Client: Which surface of the target does this nanobody cover?

Consultant: It covers a patch of strands and adjoining loops on a cupredoxin-like domain-containing protein from Tessaracoccus, where acidic side chains mix with hydrophobic ones and histidines. All structures and outcomes here are computed rather than measured.

Client: The target sequence is: MRRLLVLLTAMLSVGCTAPTADPVTVELDVPEAGIAQPLEQHVDLGAEVTLRITSAVDDELHVHGYELHIVTPAGETVEEVFEADMSGSYEIESHQAGQVYMNLIVS

The starting nanobody, numbered sequentially along its chain, is: QLQLVESGGGLVQAGGSMRLSCAASGSISTETAGWHRQAPGKQRELVAAIYTEYIDYDDSVKGRFTISRDNTKNTVYLQMNSLKVEDTAVYYCARRALESGRYKGYWGQGTQVTVSS

This is the structural model for those sequences.
Amino acid sequence: MRRLLVLLTAMLSVGCTAPTADPVTVELDVPEAGIAQPLEQHVDLGAEVTLRITSAVDDELHVHGYELHIVTPAGETVEEVFEADMSGSYEIESHQAGQVYMNLIVS
Amino acid sequence: QLQLVESGGGLVQAGGSMRLSCAASGSISTETAGWHRQAPGKQRELVAAIYTEYIDYDDSVKGRFTISRDNTKNTVYLQMNSLKVEDTAVYYCARRALESGRYKGYWGQGTQVTVSS
């Protein structure tokens, strides 16, 4: 008799189609001088990623592979949300600086 | 089920050429589309991606492979030239769609490409 309540709770938990990984926010703060050595950031495969960017200069960041093209007006915080469904290492490149600011590692 | 269908794979000799096609069931004109590959015992890796006029290639295929898109047919192509044995893999078509403010990926079933020496 007591196990019926546990079964219902477990079924609801399994049946909710929960994400395969927890959501994550990746923050990228770019000073006026840029980022000389790329940051390393890991996220779990299958995570919903919020990429939150604040840049001191007008820029466009390119997330290679995922092909996100993010316009970052100077001093504004912008967010892009995507599913990290491709394992590997992906560069986030500044078009203004011609430099890689972050390596996003999905695994 | 019928969102992405790859075709054109098969057996080819090293140095040869092959063209892959990926037919989408809906419009891809405003989406990222691309090709990934998975060799035995390895993780799936990017080969090429296209978004509007932006094109990105993995360094290992640059100069040998060309991605293109026909938006009137909702089809993405991969022209593979100067094929090498190490290009042997299952090739997956992918698209990334904006849904409710989030980019979500969709994958085909894959097509085998085998390059013999």

How do they meet?

Consultant: In the binder's CDR3, Tyr103 pairs its backbone with target Val81 and Glu83, while Arg96 and Arg102 form salt bridges. CDR1 and CDR2 gather around target Glu67 and His69, and framework Trp107 meets target Asp85 and Met86. This design is our template until a better variant replaces it.

Client: How do Tyr51Glu, Arg96Lys and Arg102Phe together change binding?

Consultant: They sharply erode predicted binding. In the template, Tyr51 rests on target His69, while Arg96 and Arg102 pair with target Asp85 and Glu48. The variant has no reliable pose. Making the binder more negative may suit this acidic patch poorly, but no single swap can be blamed.

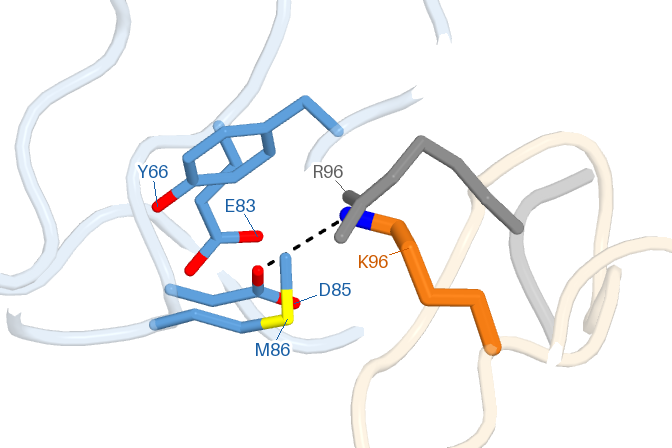
Arg96Lys near target Tyr66 and Asp85, with the old side chain gray, the new one orange and target residues blue. Here and below, any dashes link polar atoms that lie close in one sampled model; the discussion ignores those that don't recur across predictions.

Client: Is the variant with Tyr54Thr and Arg96Leu stronger or weaker than the template?

Consultant: Weaker, by prediction. Threonine offers less surface than Tyr54, which lies against target His69 and His95, and leucine cannot form a salt bridge with target Asp85. Either could matter, but the new contacts are uncertain.

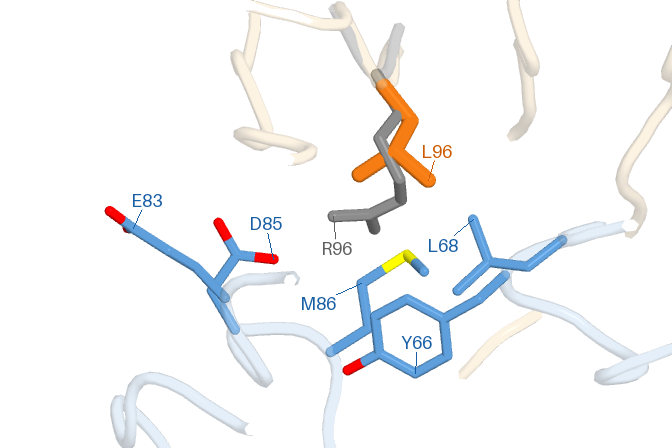
Arg96Leu beside target Tyr66, Asp85 and Met86.

Client: Might Thr32Asn be expected to bind more poorly?

Consultant: No, predicted binding is similar. This CDR1 residue trades packing against target Glu67 for a hydrogen bond to its backbone, while binder Asp56 loses its own packing there. The changes may cancel, and Thr32 stays.

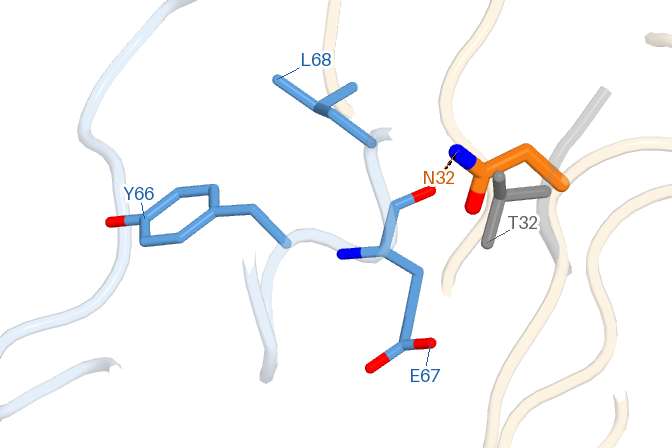
Thr32Asn near target Glu67, with the old binder laid onto the new pose.

Client: Is Arg96Ser a neutral change?

Consultant: No, it is predicted to be very detrimental, with no dependable pose. Short, uncharged serine presumably replaces neither arginine's packing against target Tyr66 nor its salt bridge to Asp85.

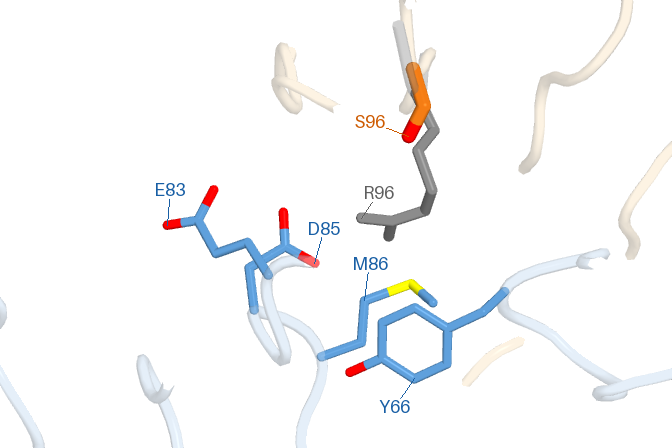
Arg96Ser near target Tyr66 and Asp85, with the variant laid onto the earlier pose.

Client: Tell me whether Tyr103Trp improves affinity.

Consultant: No, modelled affinity is steady. Tryptophan keeps the backbone pairing and the contacts with target Leu68 and Phe82. Its added hydrogen bond to target Glu80 brings no evident benefit, so Tyr103 remains.

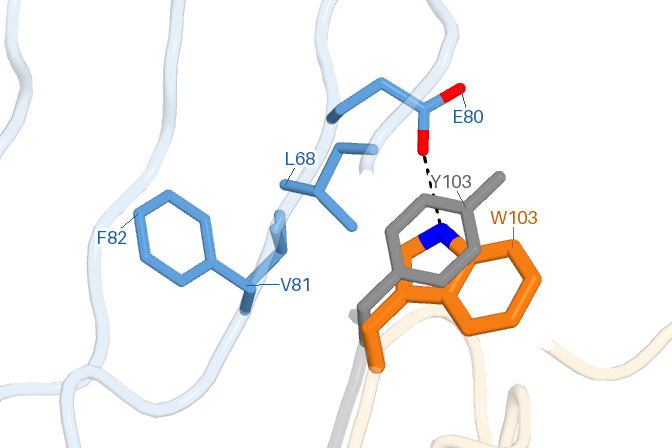
Tyr103Trp near target Leu68, Glu80 and Phe82, with the old binder laid onto the new pose.

Client: Explain briefly how Arg102Val changes binding.

Consultant: It boosts predicted binding and enters the template. Valine gives up the salt bridge to target Glu48 but still touches that residue and Val81, and adds Phe82. A compact, beta-branched side chain favors extended backbone, which may support the pairing made by neighboring binder Tyr103.

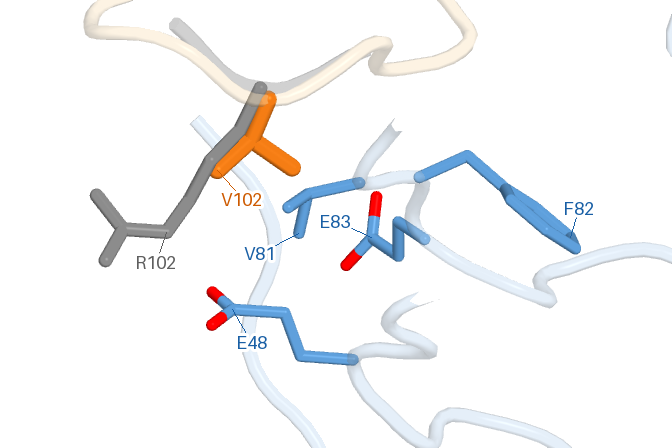
Arg102Val beside target Glu48, Val81 and Phe82.

Client: Does Val102Leu make a stronger or weaker binder?

Consultant: A weaker one, in the model. Leucine touches the same three target residues, so contacts alone don't explain it. Valine's shape may matter more than hydrophobicity alone.

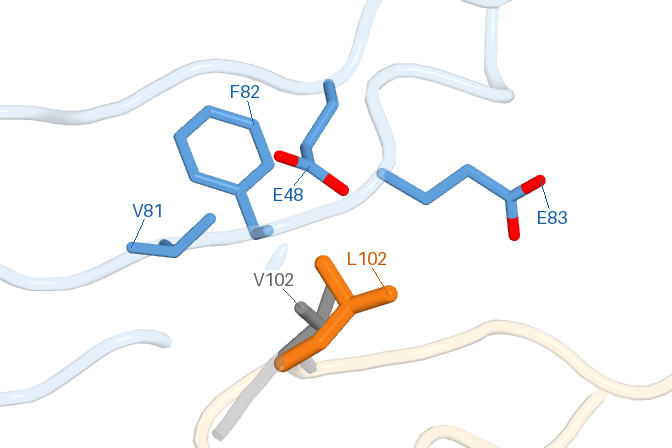
Val102Leu with target Glu48, Val81 and Phe82.

Client: Might Arg96Tyr bind more poorly?

Consultant: Yes, poorer binding is expected. Tyrosine still lies against target Tyr66, but the salt bridge to Asp85 becomes a hydrogen bond from a neutral side chain. That suggests the positive charge matters here.

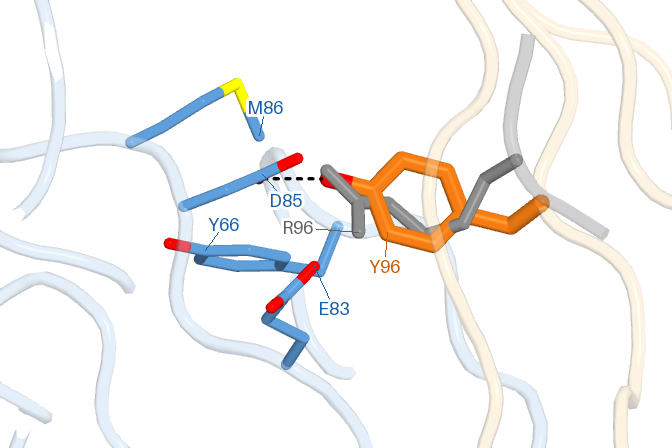
Arg96Tyr beside target Tyr66 and Asp85.

Client: Is Tyr106Arg neutral for binding?

Consultant: Yes, neutral as computed. Neither side chain at this CDR3 position holds a lasting contact with the target. Binder Arg96 gains a contact with target Met86, but the template is unchanged.

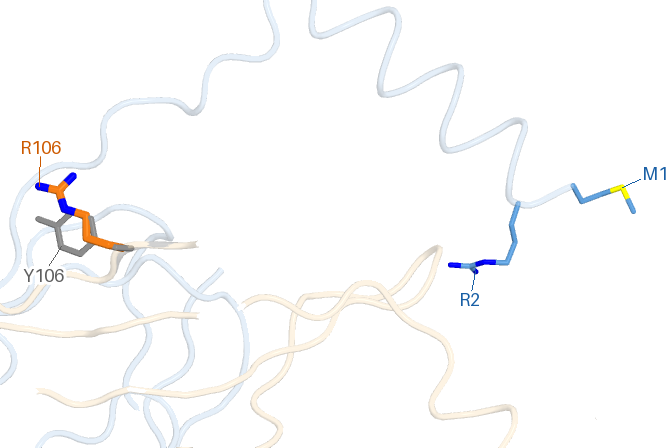
Tyr106Arg with target Met1 and Arg2.

Client: Do Thr32Met and Gly101Lys together improve affinity?

Consultant: No, predicted affinity holds level, and neither is kept. Methionine leans on target Glu67 as threonine does, and lysine, like glycine, only grazes target Val81. Its new charge finds no salt-bridge partner on the target.

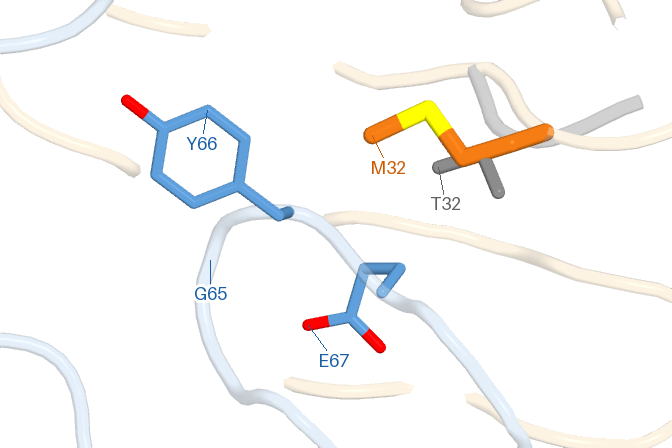
Thr32Met near target Gly65, Tyr66 and Glu67.

Client: What do Asp56His and Val102Arg do to binding?

Consultant: They greatly erode it in the model, and the pose shifts. Histidine loses aspartate's hydrogen bond to target His64 and only brushes Glu67. Arginine regains the salt bridge to target Glu48 but loses Phe82. Undoing the valine swap probably contributes, though histidine's share is unknown.

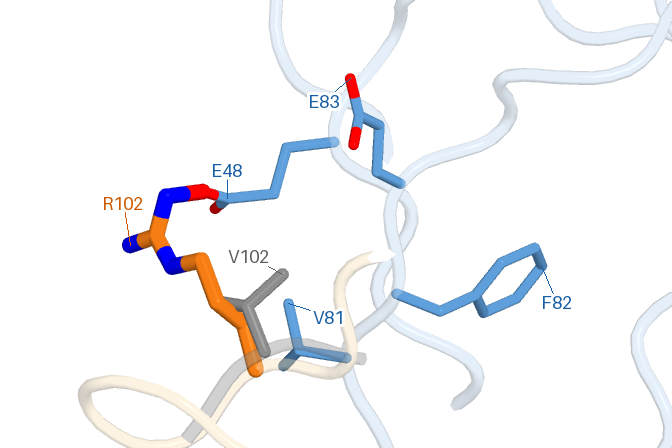
Val102Arg beside target Glu48, Val81 and Phe82.

Client: Is the Thr32Ile variant stronger or weaker than the template?

Consultant: Stronger, by prediction, and it becomes the template. Both residues sit against target Glu67, so no new contact explains the gain. Isoleucine keeps threonine's beta branch while being more hydrophobic, a combination that asparagine and methionine lack and that may fit the glutamate's carbon chain.

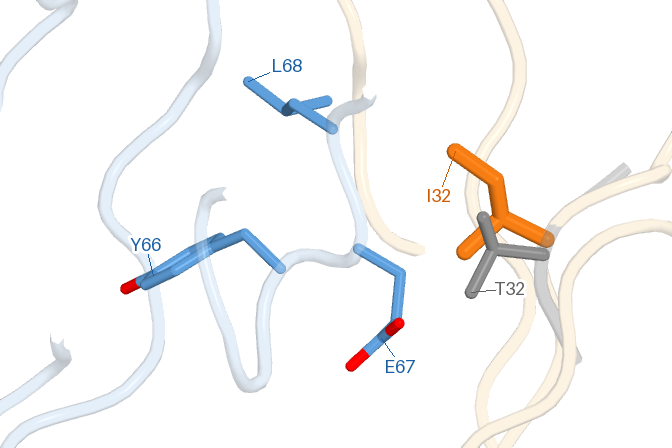
Thr32Ile near target Tyr66, Glu67 and Leu68.

Client: Should we expect poorer binding from Asp56Tyr?

Consultant: Yes, poorer binding is predicted. The swap removes a negative charge close to target Glu67, but it sacrifices the hydrogen bond to target His64, and the ring hardly reaches Glu67. Relieving repulsion apparently does not cover that loss in this template.

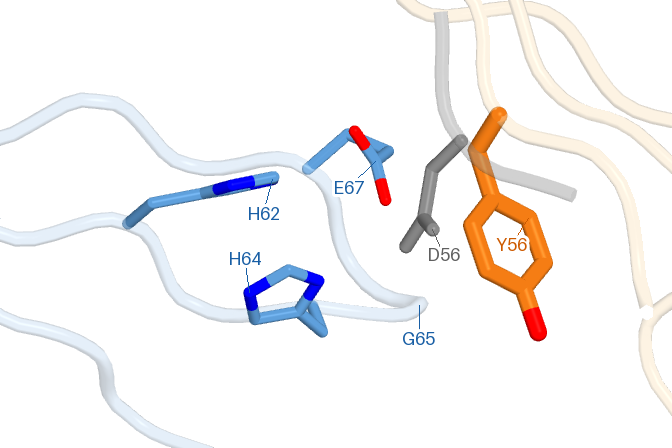
Asp56Tyr among target His62, His64 and Glu67.

Client: Is Gly105Arg a neutral change?

Consultant: No, it is computed to be highly detrimental. This CDR3 glycine lies just within reach of target Glu83 and Asp85, and the variant has no trustworthy pose. Despite those nearby acids, there may be no room for arginine, or the loop may need glycine's flexibility.

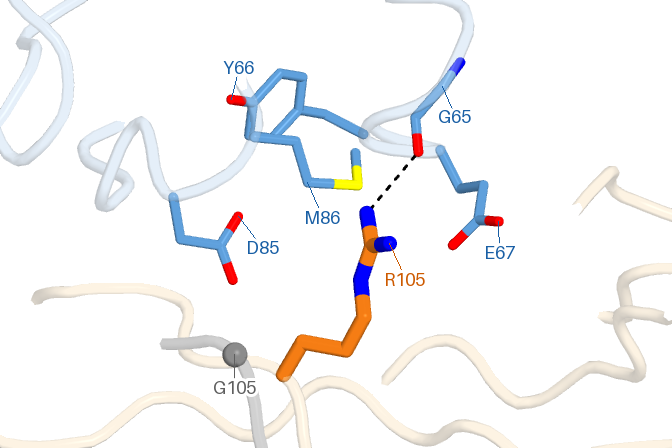
Gly105Arg near target Tyr66, Asp85 and Met86.

Client: Do Ala33Met and Lys104Arg together improve affinity?

Consultant: Yes, predicted affinity improves, and both join the template. Binder Lys104 only skims target Glu83, whereas arginine forms salt bridges with both Glu48 and Glu83, plausibly through its broader charged group. Binder Leu46 also gains contact with target Glu67, and binder Arg96 bonds to the backbone of target Tyr66. Position 33, in CDR1, has no stable target contact either way but could help indirectly, and neither swap is tried alone.

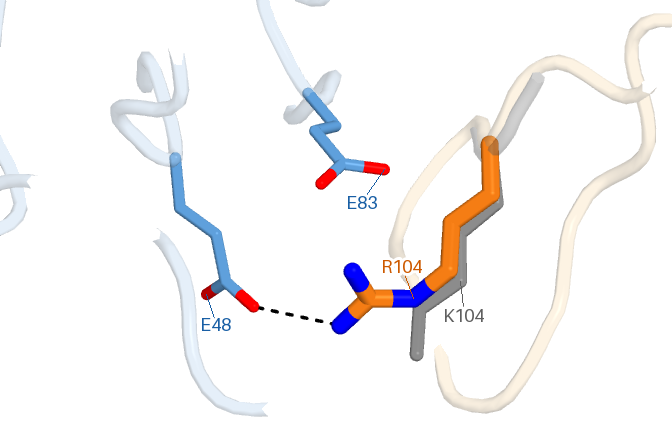
Lys104Arg with target Glu48 and Glu83.

Client: How do Asp56Tyr, Gly101Tyr and Gly105Tyr change binding?

Consultant: They severely erode predicted binding, leaving no credible pose. Asp56 rests against target His62 and Glu67 in the template, and the glycines lightly touch target Val81 and Asp85. Crowding at binder position 105 would fit the arginine result, but is not isolated here.

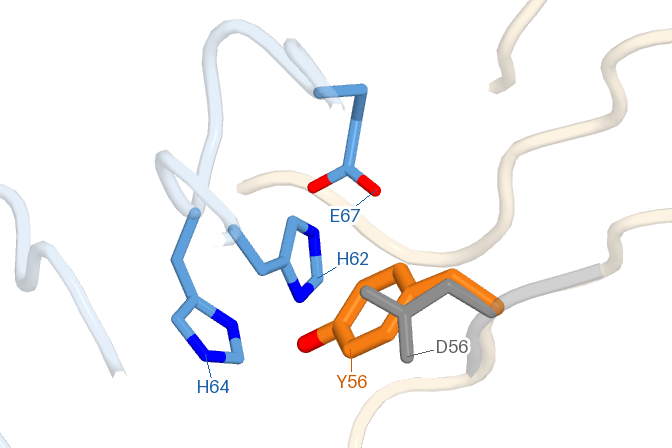
Asp56Tyr near target His62, His64 and Glu67, with the variant laid onto the earlier pose.

Client: Is Tyr51Asn stronger or weaker?

Consultant: Neither, it is modelled about on par and is not adopted. Tyrosine's faint contact with target His69 disappears, and binder Asp56 gains a hydrogen bond to that histidine. The ring seems dispensable.

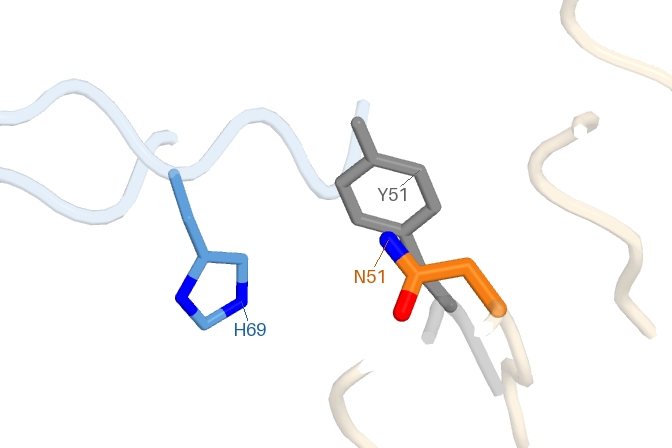
Tyr51Asn beside target His69.

Client: Might Tyr103His bind more poorly?

Consultant: Yes, poorer binding is expected. Histidine keeps the backbone pairing and the contacts with target Leu68 and Phe82, and bonds to Glu80. Elsewhere, hydrogen bonds appear while some packing on target Glu60 and Glu67 is lost. The smaller, more polar ring may cover the hydrophobic patch less well than tyrosine or tryptophan.

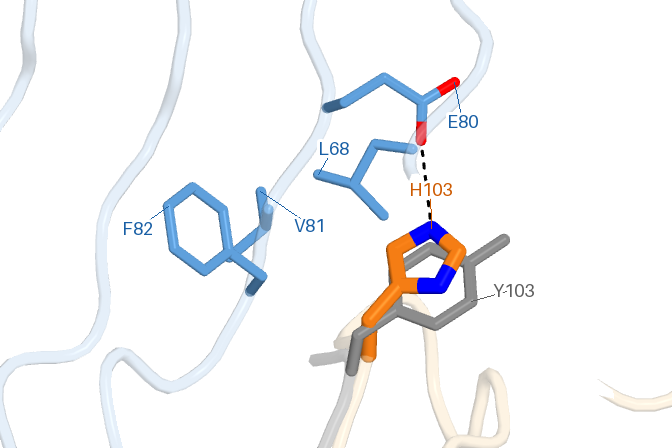
Tyr103His near target Leu68, Glu80 and Phe82.

Client: Are Tyr51Asn, Glu53Pro and Asp56Tyr neutral together?

Consultant: No, they are predicted to be beneficial, and all are kept. Asn51 bonds to the backbone of target Glu67, and Tyr56 lies against that glutamate without aspartate's repulsion. Position 53 has no lasting target contact, though proline may stiffen CDR2. Binder Tyr54 gains target His95, while some contacts go, including binder Arg104's bridge to target Glu83. Since neither Tyr51Asn nor Asp56Tyr helps alone, their effects seem to depend on their surroundings.

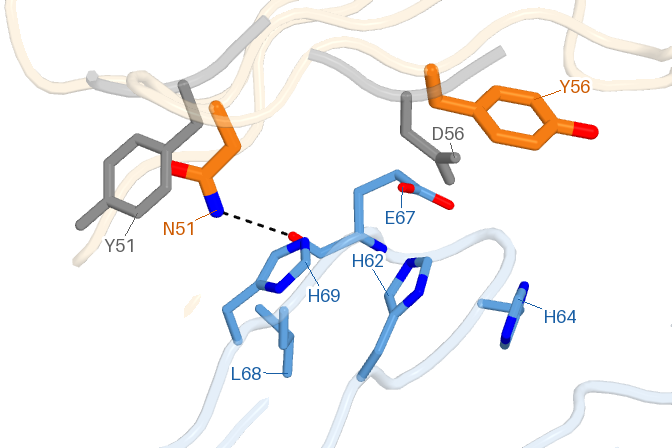
Asp56Tyr and Tyr51Asn near target His64, Glu67 and His69.

Client: Which design is best overall?

Consultant: That last variant, predicted to bind far better than the start. It carries Thr32Ile, Ala33Met, Tyr51Asn, Glu53Pro, Asp56Tyr, Arg102Val and Lys104Arg.

Its sequence is: QLQLVESGGGLVQAGGSMRLSCAASGSISTEIMGWHRQAPGKQRELVAAINTPYIYYDDSVKGRFTISRDNTKNTVYLQMNSLKVEDTAVYYCARRALESGVYRGYWGQGTQVTVSS

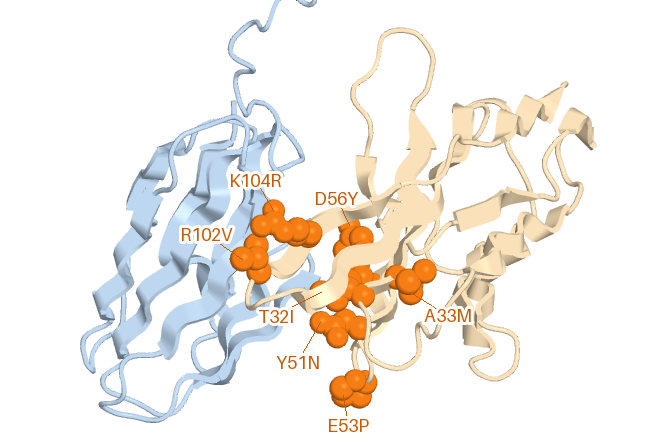
The final complex, with the target pale blue, the binder pale orange and side chains that differ from the start as orange spheres.

Client: What does this target want from a binder?

Consultant: The predictions favor a CDR3 that pairs with the target's strand, with valine at 102 and a large aromatic at 103 over target Leu68 and Phe82. They favor arginines at 96 and 104, facing target Asp85 and Glu48, with binder Trp107 retained against target Met86. Around target Glu67, they prefer isoleucine at 32 and the binder's Asn51, Pro53 and Tyr56 as a set, alongside Tyr54.

They disfavor uncharged residues at 96, leucine or arginine at 102, histidine at 103 and bulk at 105. Even on this acidic surface, added positive charge or an extra hydrogen bond seems to help only where the shape also fits.